Side-chain swaps in an antibody against a HypC/HybG/HupF chaperone

An arginine stood out on the strands of this binding site, a positive charge among acidic and hydrophobic neighbours. It belonged to the target, a bacterial hydrogenase formation chaperone of the HypC/HybG/HupF family.

Target sequence: MCLAVPGKIIEIISEAVARVDYGSLVTNVDLSLVPEAKPGQWVLVHAGFAVQVLDEAEARETLALLRELDAHV

Starting antibody Fv: VH: QVQLEQSGAEVKKPGSSVKVSCKASGPTSTYYTISWVRQAPGQGLEWMGRIVLSSGNTNYAQKFQGRVTFTADKSTATSYMELRSLKSEDTAVYYCARMLTRGKDEVSGVWGLGTTVTVSS VL: DIVMTQSPLSLPVIPGEPASISCRSSQSLVNPSGISFLDWYLQKPGQSPQLLIYLASKRASGVPDRFSGSGSGTDFTLTISRVEAEDVGVYYCLQDLGNSPYTFGGGTKLEIK

Folding the sequences together gives this model.
Amino acid sequence: MCLAVPGKIIEIISEAVARVDYGSLVTNVDLSLVPEAKPGQWVLVHAGFAVQVLDEAEARETLALLRELDAHV
Amino acid sequence: QVQLEQSGAEVKKPGSSVKVSCKASGPTSTYYTISWVRQAPGQGLEWMGRIVLSSGNTNYAQKFQGRVTFTADKSTATSYMELRSLKSEDTAVYYCARMLTRGKDEVSGVWGLGTTVTVSS
Amino acid sequence: DIVMTQSPLSLPVIPGEPASISCRSSQSLVNPSGISFLDWYLQKPGQSPQLLIYLASKRASGVPDRFSGSGSGTDFTLTISRVEAEDVGVYYCLQDLGNSPYTFGGGTKLEIK
């Protein structure tokens, strides 16, 4: 089961790769689906790809939903 | 353009701690990571861990987990590495680095000059 | 931790001749999107390390085109097509896959014969 998780871009290390911060974890993420994403923006990450840029409100709402799902499991 | 300025050499006794600073100068944002890498005399490079400047999140190599703490002060663009319970084996040059930095259409790395820490009785 | 093994440990060369350095990882360095996270560094005598190659094959800014990187997965090679006197130093590979601590190879000392 692979959920899409919001993370914040902390730096871009090549034309299509960024480091993304999820809080306690940082991963390398492919940006090819969102090539205009920039450091400081939130992205929704699925299977190693950023699939969507989120604004602050969208990111917070998504994180809150993920916490609620985790709490009911 | 970005430079990393490290604090000066330290001589320490076994069992004490050391705190090395790394200040970024030049045009920078807080959206980057700082890695700490050490090198004992005559030996190879050893990655100690990293800190995300914007959030303060850290990741430590297992060898140093529990003995090292990275911190950062965003207002001064300065990060710190504190290593506790020093042993003679901790004698080394300690580097801070932005190991990959994208500027314009090019990628490079930025390393400090290193801070020599000597642990002796 | 991912173990990085370099060979040879010492590499004496004649200026103008090619040189090749091998790096192997205990695990694949390919992320889910297919990118290999392997970098090469040079530490010249008395200096801080400098980035040569990132993402297995891309040259960092200011690095001469006589340096090239190749390989993927677990097997990587740094090639210097014509060694020059200023190329002396210790070469390190580094994996920075992201999910685990980064690790350096043990180093390869390149010397002029």

Residues were numbered sequentially along each chain. The arginine, target R19, began in a salt bridge with light-chain D96, while the heavy chain covered target I10 through E15. Each variant was compared with the parent sequence, meaning the best design up to that point. Every structure and every effect on binding was a computed judgement, not a measurement.

After the swap of F to Y at light-chain position 37, predicted affinity fell below that of the parent sequence. This CDR-L1 phenylalanine had rested against target V17 and N28. Tyrosine added only a hydroxyl, yet the complex could not be modelled with confidence, perhaps because that group lacked room or a partner. Phenylalanine stayed.

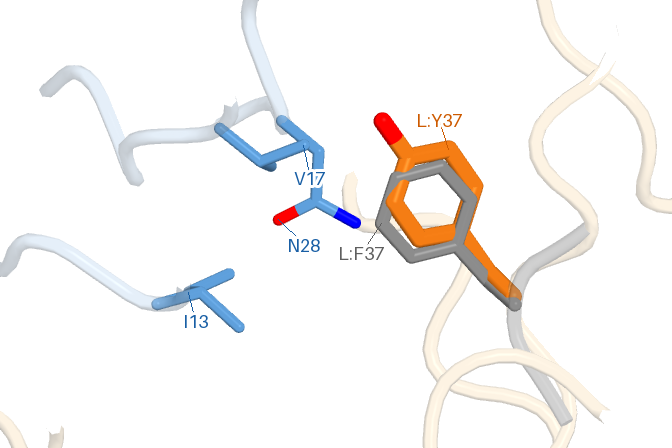
Light-chain F to Y at position 37 is shown with the old side chain gray, the new one orange and target I13, V17 and N28 blue. Dashes in these pictures mark polar contacts in a single prediction; the text follows the consensus of the predictions, so the two can differ.

According to the prediction, F to L at light-chain position 37 made the antibody far worse at holding the target. Leucine remained hydrophobic but gave no reliable binding geometry, and it was dropped. Together with the tyrosine result, this suggested that target V17 and N28 suited a flat, unsubstituted ring.

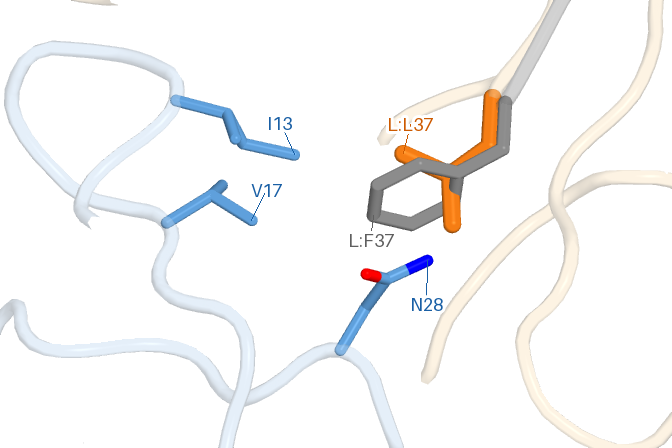
Light-chain F to L at position 37 is overlaid on the earlier pose beside target I13, V17 and N28.

With S to V at light-chain position 33, modelled binding deteriorated. The CDR-L1 serine had hydrogen-bonded to target D30 and nestled against D30 and F49. Valine, branched and lacking a hydroxyl, could not offer that bond, which may explain why its placement was uncertain. Serine was retained.

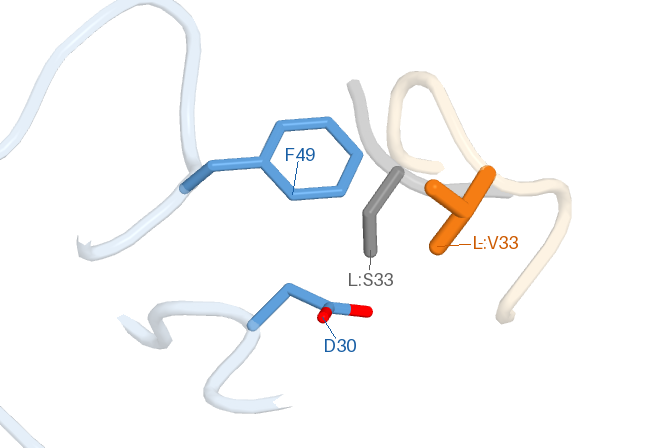
Light-chain S to V at position 33 appears with target D30 and F49.

Combining R to I at heavy-chain position 102 with F to L at light-chain position 37 was predicted to reduce affinity sharply. The CDR-H3 arginine had lain against target I12 and E15 and bonded to the S14 backbone. No dependable pose emerged, and neither swap was kept. Because the leucine was already damaging alone, the isoleucine's share remained unknown.

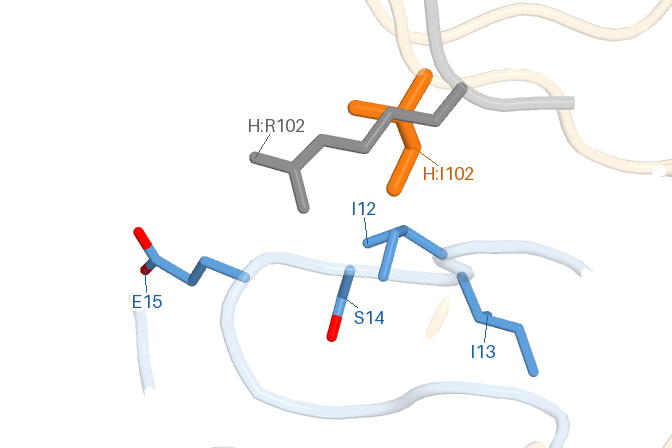
Heavy-chain R to I at position 102 appears with target I12, I13, S14 and E15.

Once K to Y was made at light-chain position 58, the computed interaction was badly undermined. This CDR-L2 lysine had no consistent target contact, and the variant could not be placed reliably, so contacts did not explain the loss. Lysine stayed, its charge possibly useful near target E15.

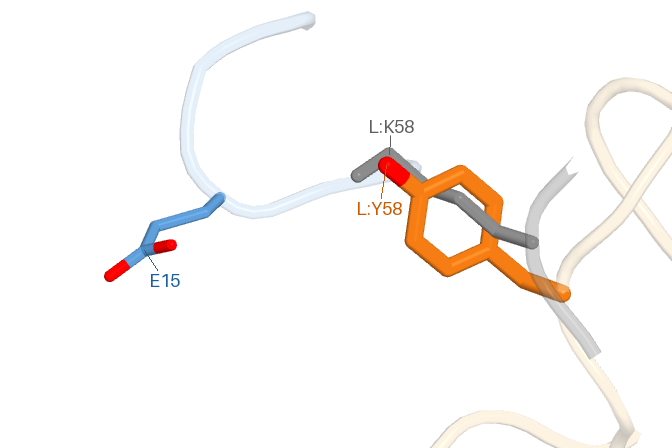
Light-chain K to Y at position 58 appears with target E15.

After Y to S at light-chain position 102, the antibody showed a predicted gain in affinity. The CDR-L3 tyrosine had hydrogen-bonded to target R19, whereas serine made no lasting contact, and heavy-chain R50 also lost its packing on target V26. Lost contacts did not account for a gain, although removing the ring may have eased crowding around R19. This variant became the parent sequence.

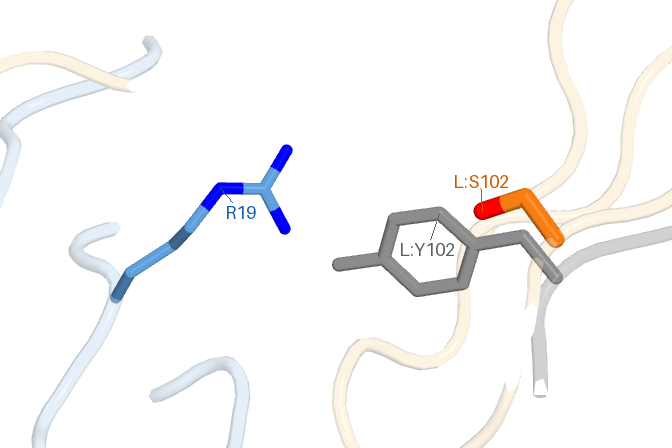
Light-chain Y to S at position 102 appears with target R19.

By the prediction, Y to D at heavy-chain position 31 together with R to E at heavy-chain position 102 left a far weaker hold on the target. The CDR-H1 tyrosine had covered target I10, P39 and G40, and the arginine had leaned on target I12, S14 and E15. The variant had no trustworthy pose and was discarded. Lost packing and repulsion from an acidic surface were both plausible causes.

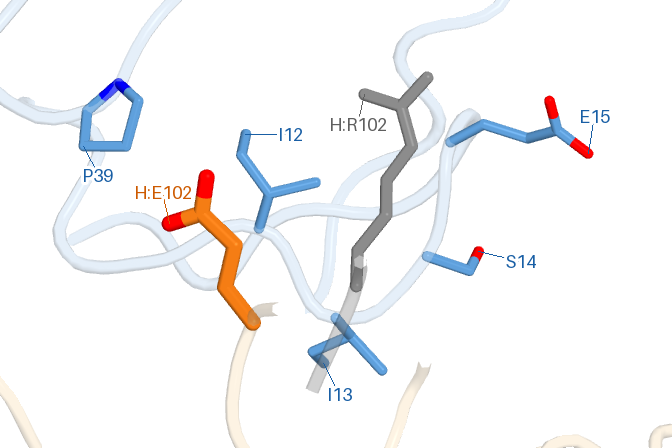
Heavy-chain R to E at position 102 appears with target I12 through E15 and P39.

With I to L at heavy-chain position 34 and N to P at light-chain position 99, predicted binding improved. Neither residue at the CDR-H1 position steadily touched the target. In CDR-L3, asparagine had only grazed target L25, V26 and T27, while proline settled its nonpolar ring on L25. Elsewhere, heavy-chain Y32 gained packing on target E11, heavy-chain T33 a hydrogen bond to target R19, and light-chain K58 a salt bridge to target E15. The credit could not be divided, and both swaps entered the parent sequence.

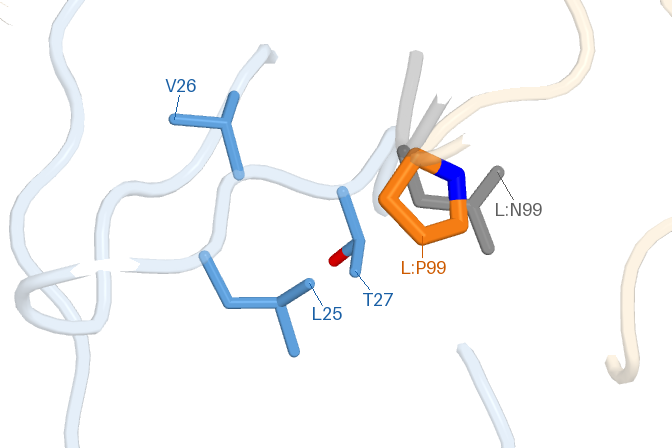
Light-chain N to P at position 99 appears with target L25, V26 and T27.

The reversal of S to Y at light-chain position 102 was predicted to reduce affinity. Tyrosine recovered its hydrogen bond to target R19, but heavy-chain T33 lost its own, and light-chain Y54 came off target S14. A close approach of like charges between heavy-chain R50 and target R19 also disappeared, apparently without compensating. Serine stayed, and probably helped by leaving R19 free to meet the heavy chain.

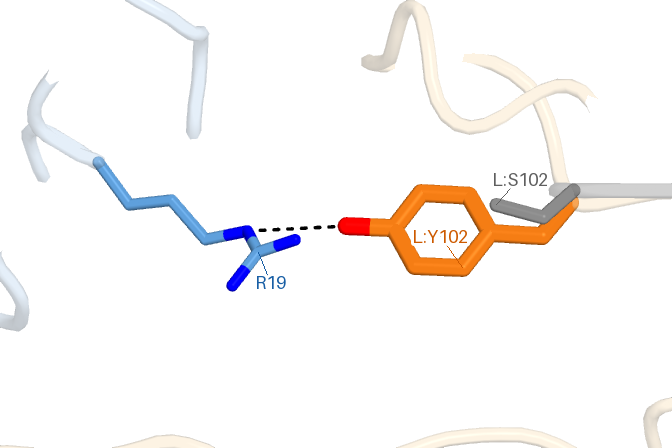
Light-chain S to Y at position 102 appears with target R19.

Once D to E was made at light-chain position 96, the modelled interaction weakened. Glutamate preserved this CDR-L3 position's salt bridge to target R19 and its backbone hydrogen bond to target N28, and heavy-chain R98 even gained a salt bridge to target E11. The contacts offered no explanation, though the longer side chain may have fitted with more strain. Aspartate was kept.

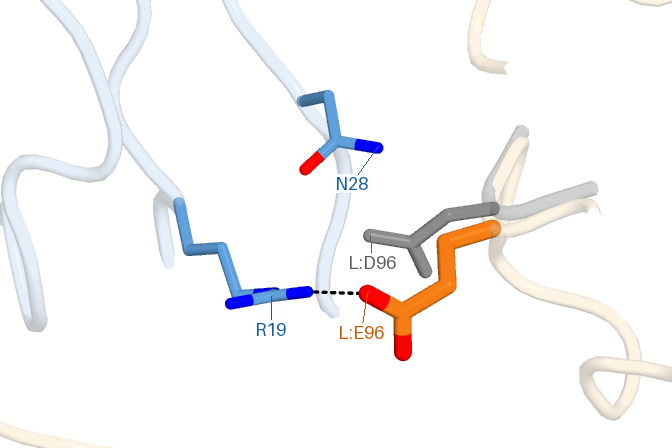
Light-chain D to E at position 96 appears with target R19 and N28.

After R to Y at heavy-chain position 98, expected affinity dropped steeply. This CDR-H3 arginine had merely brushed target E11, and tyrosine made no stable contact. However, heavy-chain Y32 lost both its backbone bond with target I10 and its packing on E11, and heavy-chain T33 lost its bond to target R19. The arginine, which stayed, seemed to support CDR-H1 while complementing a nearby negative charge.

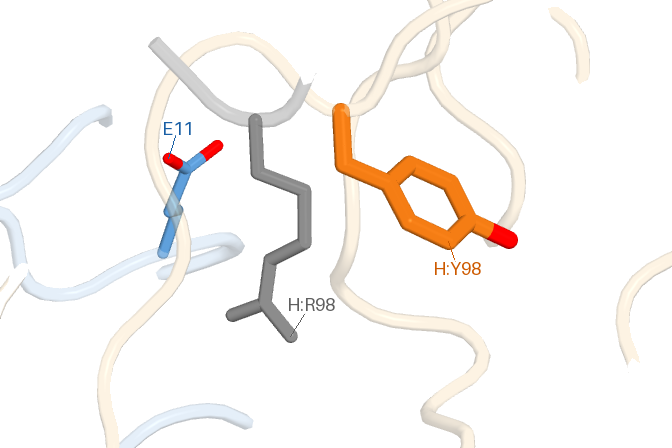
Heavy-chain R to Y at position 98 appears with target E11.

According to the prediction, Y to D at heavy-chain position 31 alone made the antibody much worse at holding the target. Tyrosine had spanned target I10, P39 and G40, but aspartate reached only I10. Although heavy-chain T33 gained packing on I10, heavy-chain Y32 lost its contacts with target I10 and E11, and light-chain Y54 its hydrogen bond to target E15. A short, charged group probably covered this nonpolar patch poorly, and tyrosine remained.

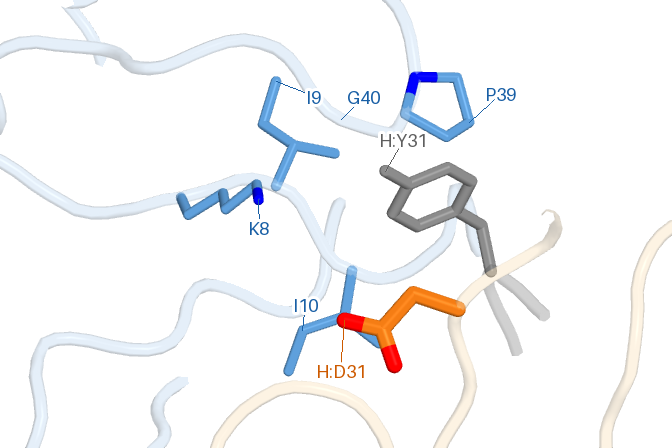
Heavy-chain Y to D at position 31 appears with target K8, I9, I10, P39 and G40.

With Y to M at heavy-chain position 31 and F to D at light-chain position 37, computed binding deteriorated greatly. The pair removed one ring from target I10, P39 and G40 and another from target V17 and N28, leaving no convincing pose. Burying a charge beside V17 was likely costly, but neither swap was isolated, and neither was carried forward.

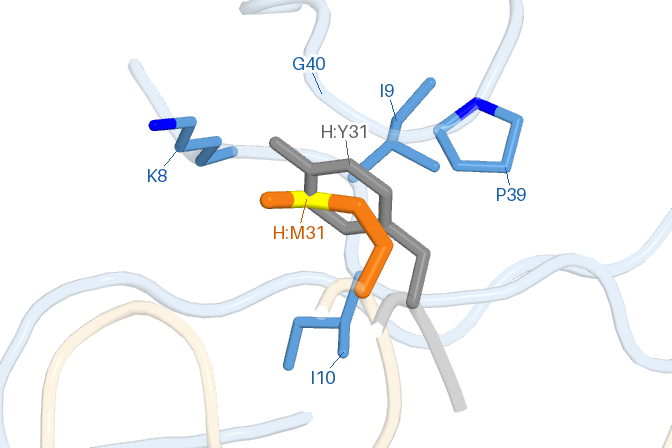
Heavy-chain Y to M at position 31 appears with target K8, I9, I10, P39 and G40.

Compared with the parent sequence, P to I at light-chain position 99 was predicted to reduce affinity. Proline had sat against target L25, whereas isoleucine only skimmed L25 and V26. Hydrophobicity alone therefore seemed insufficient, and proline, which was retained, may have helped by fixing the loop's shape.

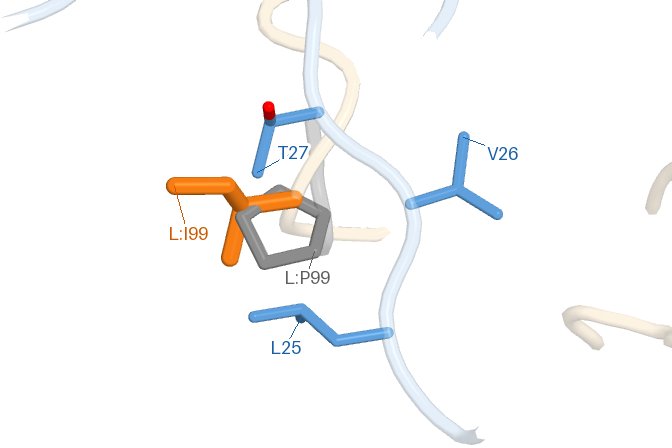
Light-chain P to I at position 99 appears with target L25, V26 and T27.

Once S to W was made at light-chain position 33, the predicted interaction was severely undermined. A bulky ring replaced the small hydroxyl beside target D30 and F49, and the binding geometry became uncertain. As with valine, the likely lesson was that this tight spot suited a small hydrogen-bond donor. Serine stayed.

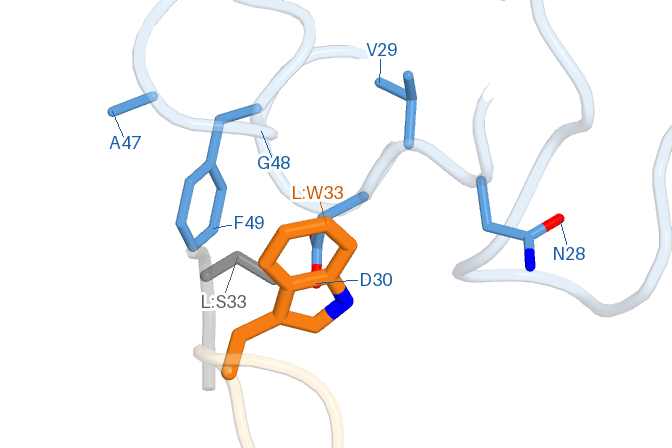
Light-chain S to W at position 33 appears with target N28 through D30 and A47 through F49.

After M to R at heavy-chain position 99, predicted affinity rose above that of the parent sequence. The CDR-H3 methionine had no regular target contact, but arginine lay along target I13 and hydrogen-bonded to its backbone. Heavy-chain T101 gained bonds to the target I12 and I13 backbone, and heavy-chain T33 packed against target E11. In exchange, heavy-chain L100 left I13, and heavy-chain R102 left target S14 and E15. The loop appeared to have traded packing for a better grip on exposed backbone, and the swap was kept.

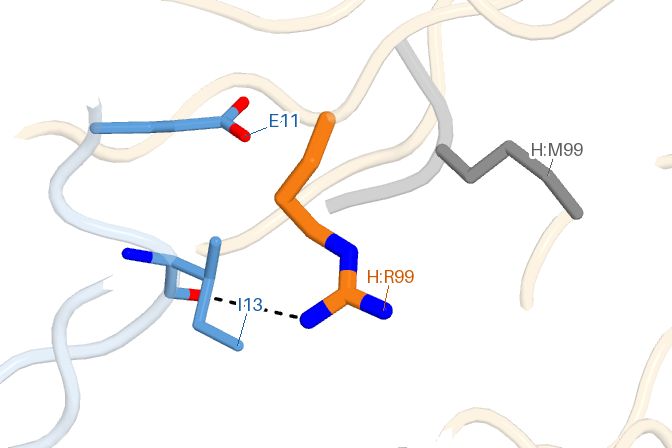
Heavy-chain M to R at position 99 appears with target E11 and I13.

That variant was the best overall, with predicted binding far better than at the start. It carried heavy-chain L34 and R99 and light-chain P99 and S102.

Final sequence: VH: QVQLEQSGAEVKKPGSSVKVSCKASGPTSTYYTLSWVRQAPGQGLEWMGRIVLSSGNTNYAQKFQGRVTFTADKSTATSYMELRSLKSEDTAVYYCARRLTRGKDEVSGVWGLGTTVTVSS VL: DIVMTQSPLSLPVIPGEPASISCRSSQSLVNPSGISFLDWYLQKPGQSPQLLIYLASKRASGVPDRFSGSGSGTDFTLTISRVEAEDVGVYYCLQDLGPSPSTFGGGTKLEIK

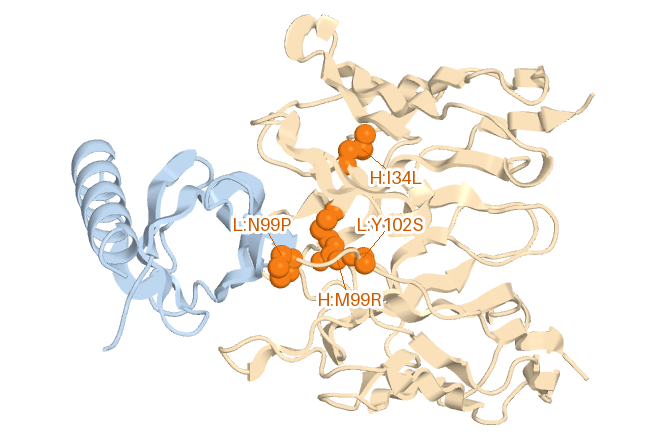
The whole final complex is shown with the target pale blue, the antibody pale orange and side chains that differ from the start as orange spheres.

On the heavy chain, the predictions favored a broad ring at position 31 over target I10, P39 and G40, with Y32 and T33 bonding to target I10, E11 and R19. They preferred arginine at position 98, near target E11, and at position 99, where a long hydrogen-bond donor reached the target I13 backbone.

On the light chain, they favored a small hydroxyl at position 33 for target D30, phenylalanine at 37 against target V17 and N28, the shorter acid at 96 for target R19, proline at 99 against target L25, and a small residue at 102. They argued against bulk at light-chain positions 33 and 102, an acid in place of heavy-chain Y31, and tyrosine in place of light-chain K58 or heavy-chain R98, two positive residues that seemed to matter more than their direct contacts suggested.